Researcher: A helical tyrosine, with acidic residues nearby, marks this site on UPF0346 protein FD40_GL000604 from Bacilli. The binder is a nanobody, numbered sequentially rather than by an antibody scheme.

The target sequence is: MRQSFYQYLMTLRNPDSHTMIAEFANNAFNDQYFPKQMQDYEELSNYLELNGSYLPNMDVFDEAYRMYLDKMN

The starting nanobody is: QVQLQESGGGLVMTGGSLRLSCAVSGRTDSIRILAWFRQAPGKEREFVSGMRLIVGITYSADSVKDRFTISRDKTKNTVYLQMNSLKPEDTAVYYCAAQLRGYRRDIVDPEGYAYWGQGTQVTVSS

The predicted pose of the binder on its target:
């Protein structure tokens, strides 16, 4: 079954972890407006640039998305 | 602490091709996006094509996406813009630019780019 980026990101949640990826996952879990079905990189990037104040920078998203792409291969 | 140097511009006939190069040196691990912009006389600088280095995803303006391809040779720290099916409206000074890690700016926004090359002239004649 195809896994969306959000579904993949939720597998990286760890409430006890302070890594930037785990914190992104934890914050995205609490983000009621996260576009959970969105797969396109540019659309996700635009959402997070406007609405992802919980990210310290976009590098964290880019790294998570690269991990997602690696998983899907 | 990033240096960018363009080359490969010149005069070419409509329908021709050119390959631009941008040599990247300095703190290359600090770069998030490498992109090409262009500026025609009397016009604002506009985004052409860019590469998001962490994810390896490229993005190109609609006006060029079927004709221009951005690529990178990591071993030479060089990014390329292959320009095919050139038109007179592609005539411009082409700039290589770098957006640093830590920035929160759209790939198409020139204000998100901290380092710029000197530019290389591309002239497409009919």
């Amino acid at each position: 079954m195809r896994q969306s980026f959000y579904q993949y990101l939720m597998t990286l949640r760890n409430p006890d972890s302070h890594t930037m990826i785990a914190e992104f996952a934890n914050n995205a879990f609490n983000d009621q407006y996260f576009p959970k079905q969105m797969q396109d990189y540019e659309e996700l990037s635009n959402y997070l640039e406007l609405n992802g104040s919980y990210l310290p920078n976009m590098d964290v998203f880019d790294e998570a998305y690269r991990m997602y792409l690696d998983k899907m291969n | 602490q990033v240096q960018l140097q363009e080359s490969g511009g010149g005069l070419v006939m409509t329908g021709g091709s050119l390959r631009l190069s941008c040599a990247v040196s300095g703190r290359t691990d600090s770069i998030r996006i490498l992109a090409w912009f262009r500026q025609a006389p009397g016009k604002e600088r506009e985004f052409v094509s860019g590469m998001r280095l962490i994810v390896g995803i490229t993005y190109s303006a609609d006006s060029v996406k079927d004709r221009f391809t951005i690529s990178r040779d990591k071993t030479k720290n060089t990014v390329y813009l292959q320009m095919n099916s050139l038109k007179p409206e592609d005539t411009a000074v082409y700039y290589c630019a770098a957006q640093l890690r830590g920035y929160r700016r759209d790939i198409v926004d020139p204000e998100g780019y901290a380092y710029w090359g000197q530019g290389t002239q591309v002239t497409v004649s009919s």

Modeller: That tyrosine is the target's Y41. Every structure and binding effect here is computed, with nothing measured. Each round compares one replacement in the nanobody with the parent sequence, the best design so far.

Researcher: Does the variant with V to T at position 55 bind less well than the parent sequence?

Modeller: Yes, less well, by prediction. In CDR2, V55 rests against the target's Y41, Y65 and R66, while threonine yields no reliable pose. The two are similar in size, so a hydroxyl probably suits these rings less than a methyl does.

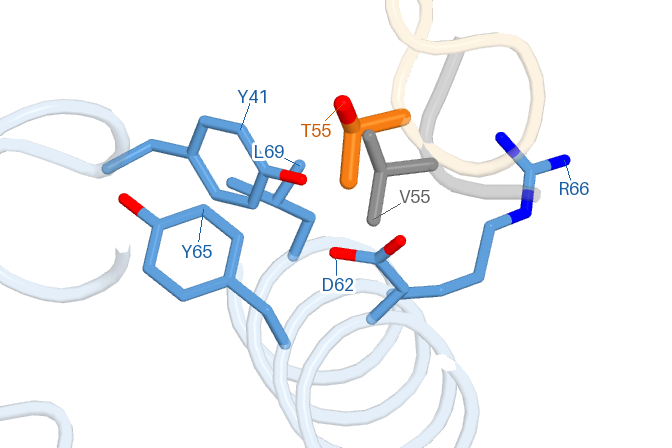
V to T at position 55, with the old side chain gray, the new one orange, and target Y41, Y65 and R66 blue. Here and below, any dashes link polar atoms that lie close in one sampled model; the text counts only contacts that most of the models share.

Researcher: Would R to W at position 52 make the binder better?

Modeller: Probably not; it looks worse. R52, also in CDR2, lies against target Y41, hydrogen-bonds to it and forms a salt bridge with E42. Tryptophan cannot supply that charge, and its placement is uncertain.

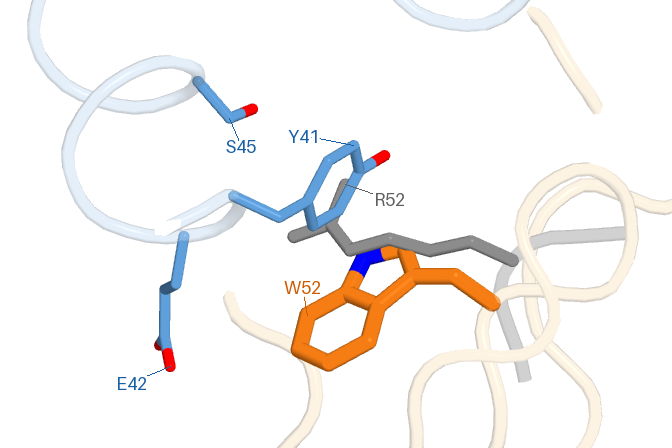
R to W at position 52, near target Y41, E42 and S45.

Researcher: Is it true that R to S at position 52 would leave binding unaffected?

Modeller: No, binding is expected to drop. No dependable pose emerges, and serine is probably too short to span target Y41 and E42 as arginine does.

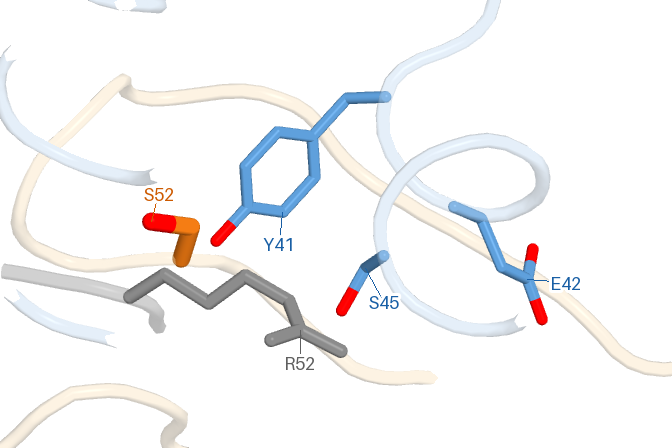
R to S at position 52, near target Y41, E42 and S45.

Researcher: Does R to L at position 104 do anything to binding at all?

Modeller: Yes, it weakens predicted binding. In CDR3, R104 hydrogen-bonds to the backbone of target G52 and L55. Leucine's side chain cannot make such bonds, which may explain why the variant has no clear pose.

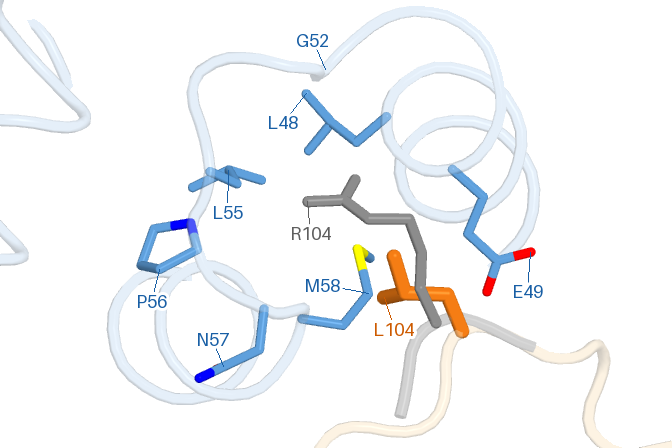
R to L at position 104, near target G52, L55 and M58.

Researcher: With R to L at position 52, does the nanobody bind less well?

Modeller: Yes, according to the prediction, and the pose is unresolved. Leucine could in principle cover target Y41, but it offers neither arginine's hydrogen bond nor its salt bridge to E42.

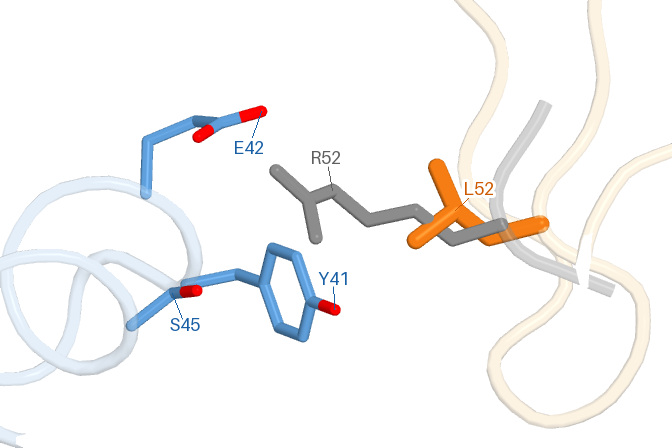
R to L at position 52, near target Y41, E42 and S45.

Researcher: Would V to Q at position 55 improve the binder?

Modeller: Probably not; it looks worse. Valine's packing against target Y41, Y65 and R66 gives way to an uncertain arrangement. Together with threonine, this suggests a preference for a compact, nonpolar side chain.

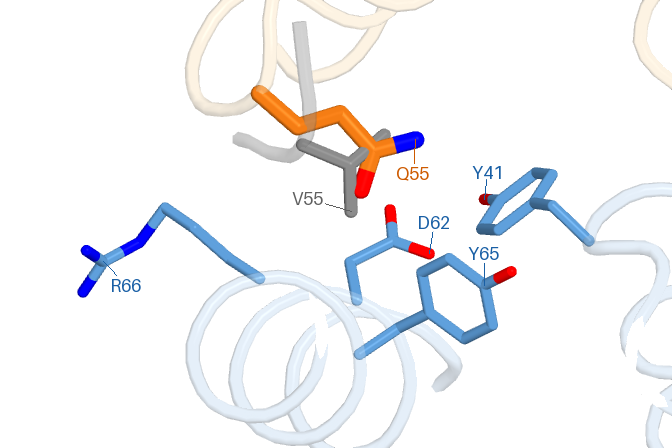
V to Q at position 55, laid onto the earlier pose, near target Y41, Y65 and R66.

Researcher: Would G to L at position 102 leave binding unaffected?

Modeller: No, modelled binding drops. G102 in CDR3 only grazes target N57 and D59, and the leucine variant cannot be placed reliably. Those faint contacts explain little, though the loop may need glycine's small size or flexibility.

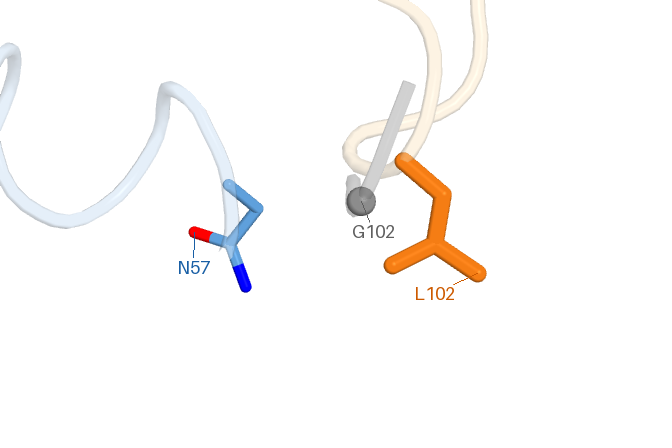
G to L at position 102, near target N57.

Researcher: Does R to S at position 104 do anything to binding?

Modeller: Yes, it strengthens predicted binding, and this variant becomes the parent sequence. Arginine's bonds to the backbone of target G52 and L55 are exchanged for one to the backbone of M58. A small polar residue may fit this stretch more comfortably.

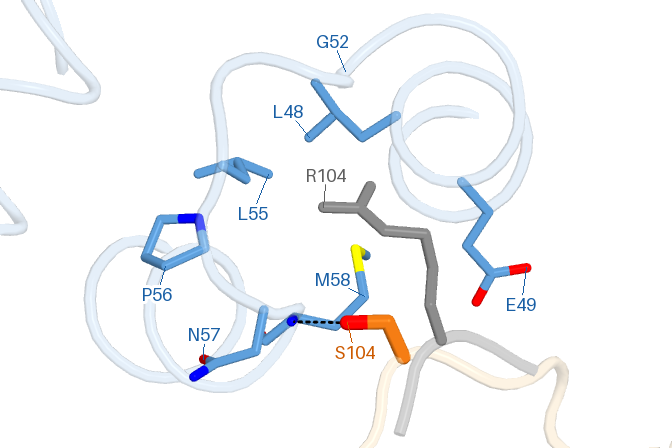
R to S at position 104, near target G52, L55 and M58.

Researcher: Does S to N at position 104 leave it binding less well than this new parent sequence?

Modeller: Yes, less well in the model. Asparagine leans on target M58 but loses serine's hydrogen bond to its backbone, so contact alone seems insufficient.

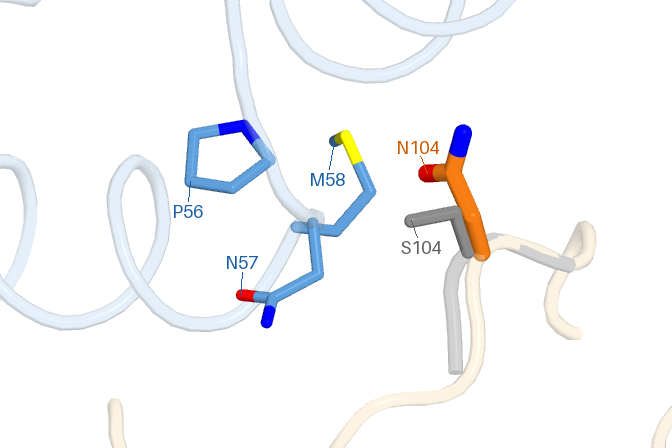
S to N at position 104, near target P56, N57 and M58.

Researcher: Would S to K at position 104 make a better binder?

Modeller: Probably not; it looks worse. Where serine bonds to the backbone of target M58, lysine gives no trustworthy pose. Serine outperforms arginine, leucine, asparagine and lysine, plausibly because it is both short and able to hydrogen-bond.

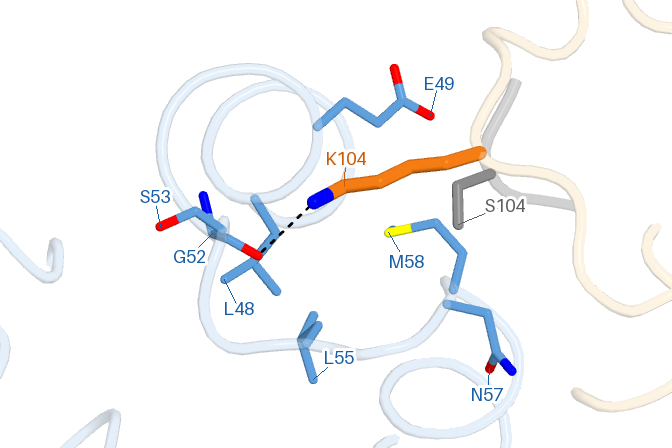
S to K at position 104, near target E49, G52 and M58.

Researcher: Is it true that R to N at position 52 would make no difference?

Modeller: No, computed binding falls, and the pose is doubtful. Asparagine is polar but lacks the reach and charge that arginine brings to target Y41 and E42. Lost charge could account for all four replacements here.

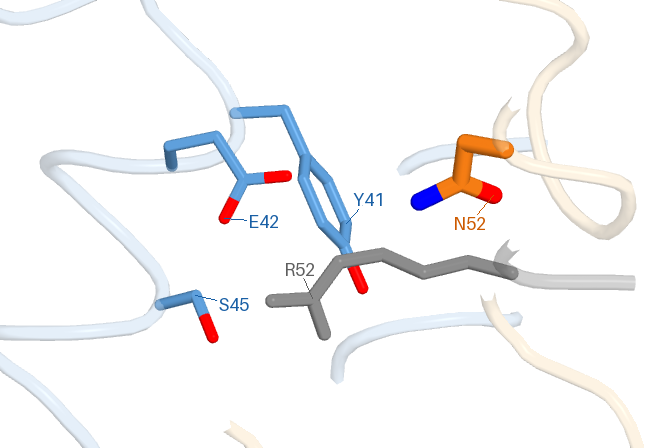
R to N at position 52, near target Y41, E42 and S45.

Researcher: Does D to E at position 106 affect binding at all?

Modeller: Not really, it is predicted to be neutral, so aspartate stays. D106 in CDR3 sits near the like charge of target E49. Glutamate just brushes that residue and is still negative, so little seems to change.

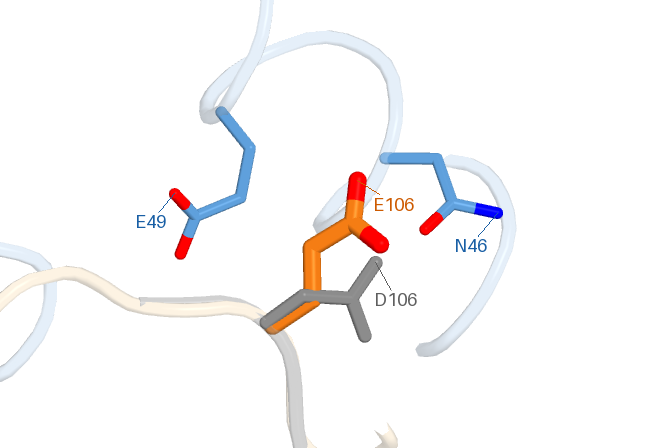
D to E at position 106, near target N46 and E49.

Researcher: Does the variant with Y to G at position 103 bind less well?

Modeller: No, it is predicted to bind far better, and it becomes the parent sequence. Y103 in CDR3 hardly reaches target M58, and glycine makes no lasting contact, but the pose shifts. The nanobody gains hydrogen bonds from Y59 to target E42 and from R105 to target Y41, while R52 loses its bond to Y41. In CDR1, R32 gives up target M58 and its salt bridge with D62 to lie against D59. The benefit appears indirect, perhaps because removing the ring lets the loop settle differently.

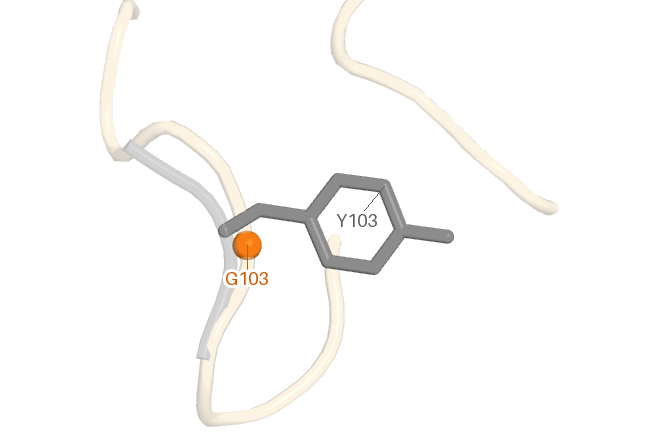
Y to G at position 103, with the old binder laid onto the new pose and no target residue close enough to draw.

Researcher: Would I to K at position 107 make the binder better?

Modeller: Probably not; it looks far worse. I107 in CDR3 has no stable target contact, whereas lysine forms salt bridges with target E42 and E49 and a hydrogen bond to N46. However, the pose shifts. The nanobody's R32 leaves target D59 for M58 and D62, its R52 regains the bond to target Y41, and its Y59 loses the bond to target E42. This partial return to the earlier arrangement may cost more than the new pairs provide.

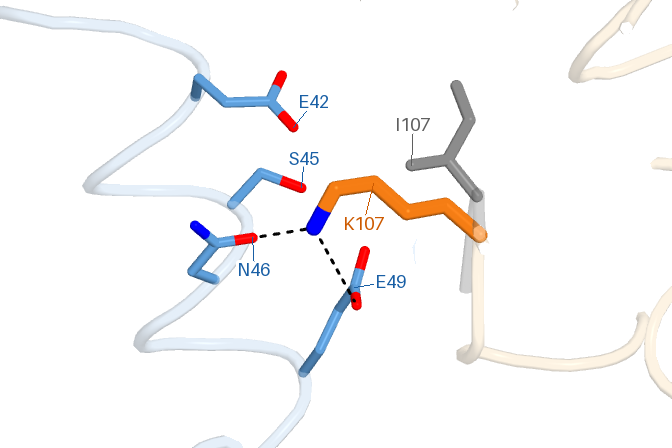
I to K at position 107, with the old binder laid onto the new pose, near target E42, N46 and E49.

Researcher: Is it true that E to A at position 111 would leave binding unaffected?

Modeller: Yes, essentially unaffected in the prediction, and the parent sequence stands. Neither residue at this CDR3 position keeps contact with the target, so the charge seems dispensable.

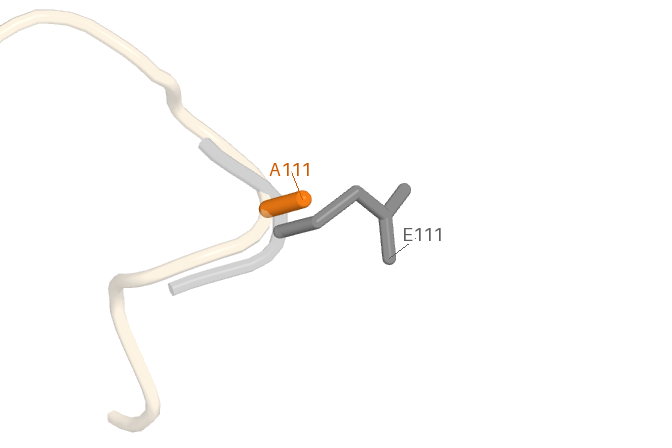
E to A at position 111, with no target residue close enough to draw.

Researcher: Does Q to L at position 99 do anything to binding?

Modeller: Yes, it weakens modelled binding. Neither residue steadily touches the target, so the contacts do not explain it. Glutamine might help shape CDR3.

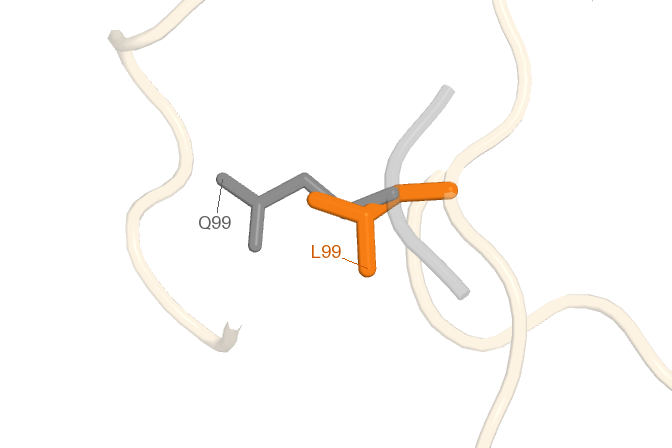
Q to L at position 99, with no target residue close enough to draw.

Researcher: With R to G at position 105, does the nanobody bind less well?

Modeller: Yes, it is expected to. R105 in CDR3 hydrogen-bonds to target Y41 and S45, forms salt bridges with E49 and D62, and rests on M58. Glycine offers only a hydrogen bond from its backbone to E49. The nanobody's R32 moves from target D59 to Y41, M58 and D62, apparently without compensating. Its V55 also loses contact with target D62, and its Y59 loses the bond to target E42.

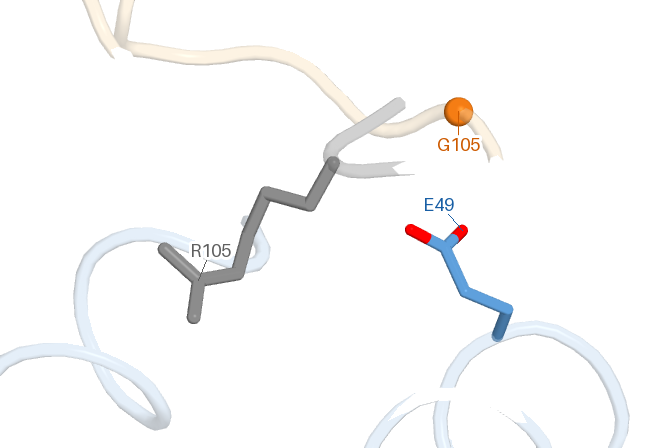
R to G at position 105, with the old binder laid onto the new pose, near target E49.

Researcher: Which design comes out best overall?

Modeller: The one carrying R to S at position 104 and Y to G at position 103. It is predicted to bind far better than the start, with a confidently modelled interface.

Its sequence is: QVQLQESGGGLVMTGGSLRLSCAVSGRTDSIRILAWFRQAPGKEREFVSGMRLIVGITYSADSVKDRFTISRDKTKNTVYLQMNSLKPEDTAVYYCAAQLRGGSRDIVDPEGYAYWGQGTQVTVSS

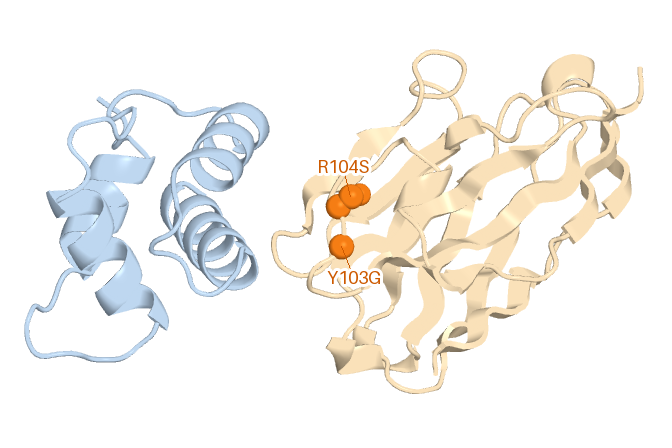
The final complex, with the target pale blue, the binder pale orange and the side chains that differ from the start as orange spheres.

Researcher: What does this target want from a binder?

Modeller: The predictions favor arginines facing its acidic helices: nanobody R52 at target E42, R105 at E49 and D62, and R32 and R101 at D59. They also favor nonpolar packing from CDR2, with V55 and I57 around target Y41 and I54 against target D59, D62 and E63, while nanobody Y59 hydrogen-bonds to target E42. Among these, only positions 52, 55 and 105 are tested by replacement.

In CDR3, they favor glycine at 102 and 103 and serine at 104, although none is a main contact in the final pose. They disfavor neutral residues at 52, polar ones at 55, glycine at 105, leucine at 99 and especially lysine at 107, where added salt bridges come with a poorer predicted binder.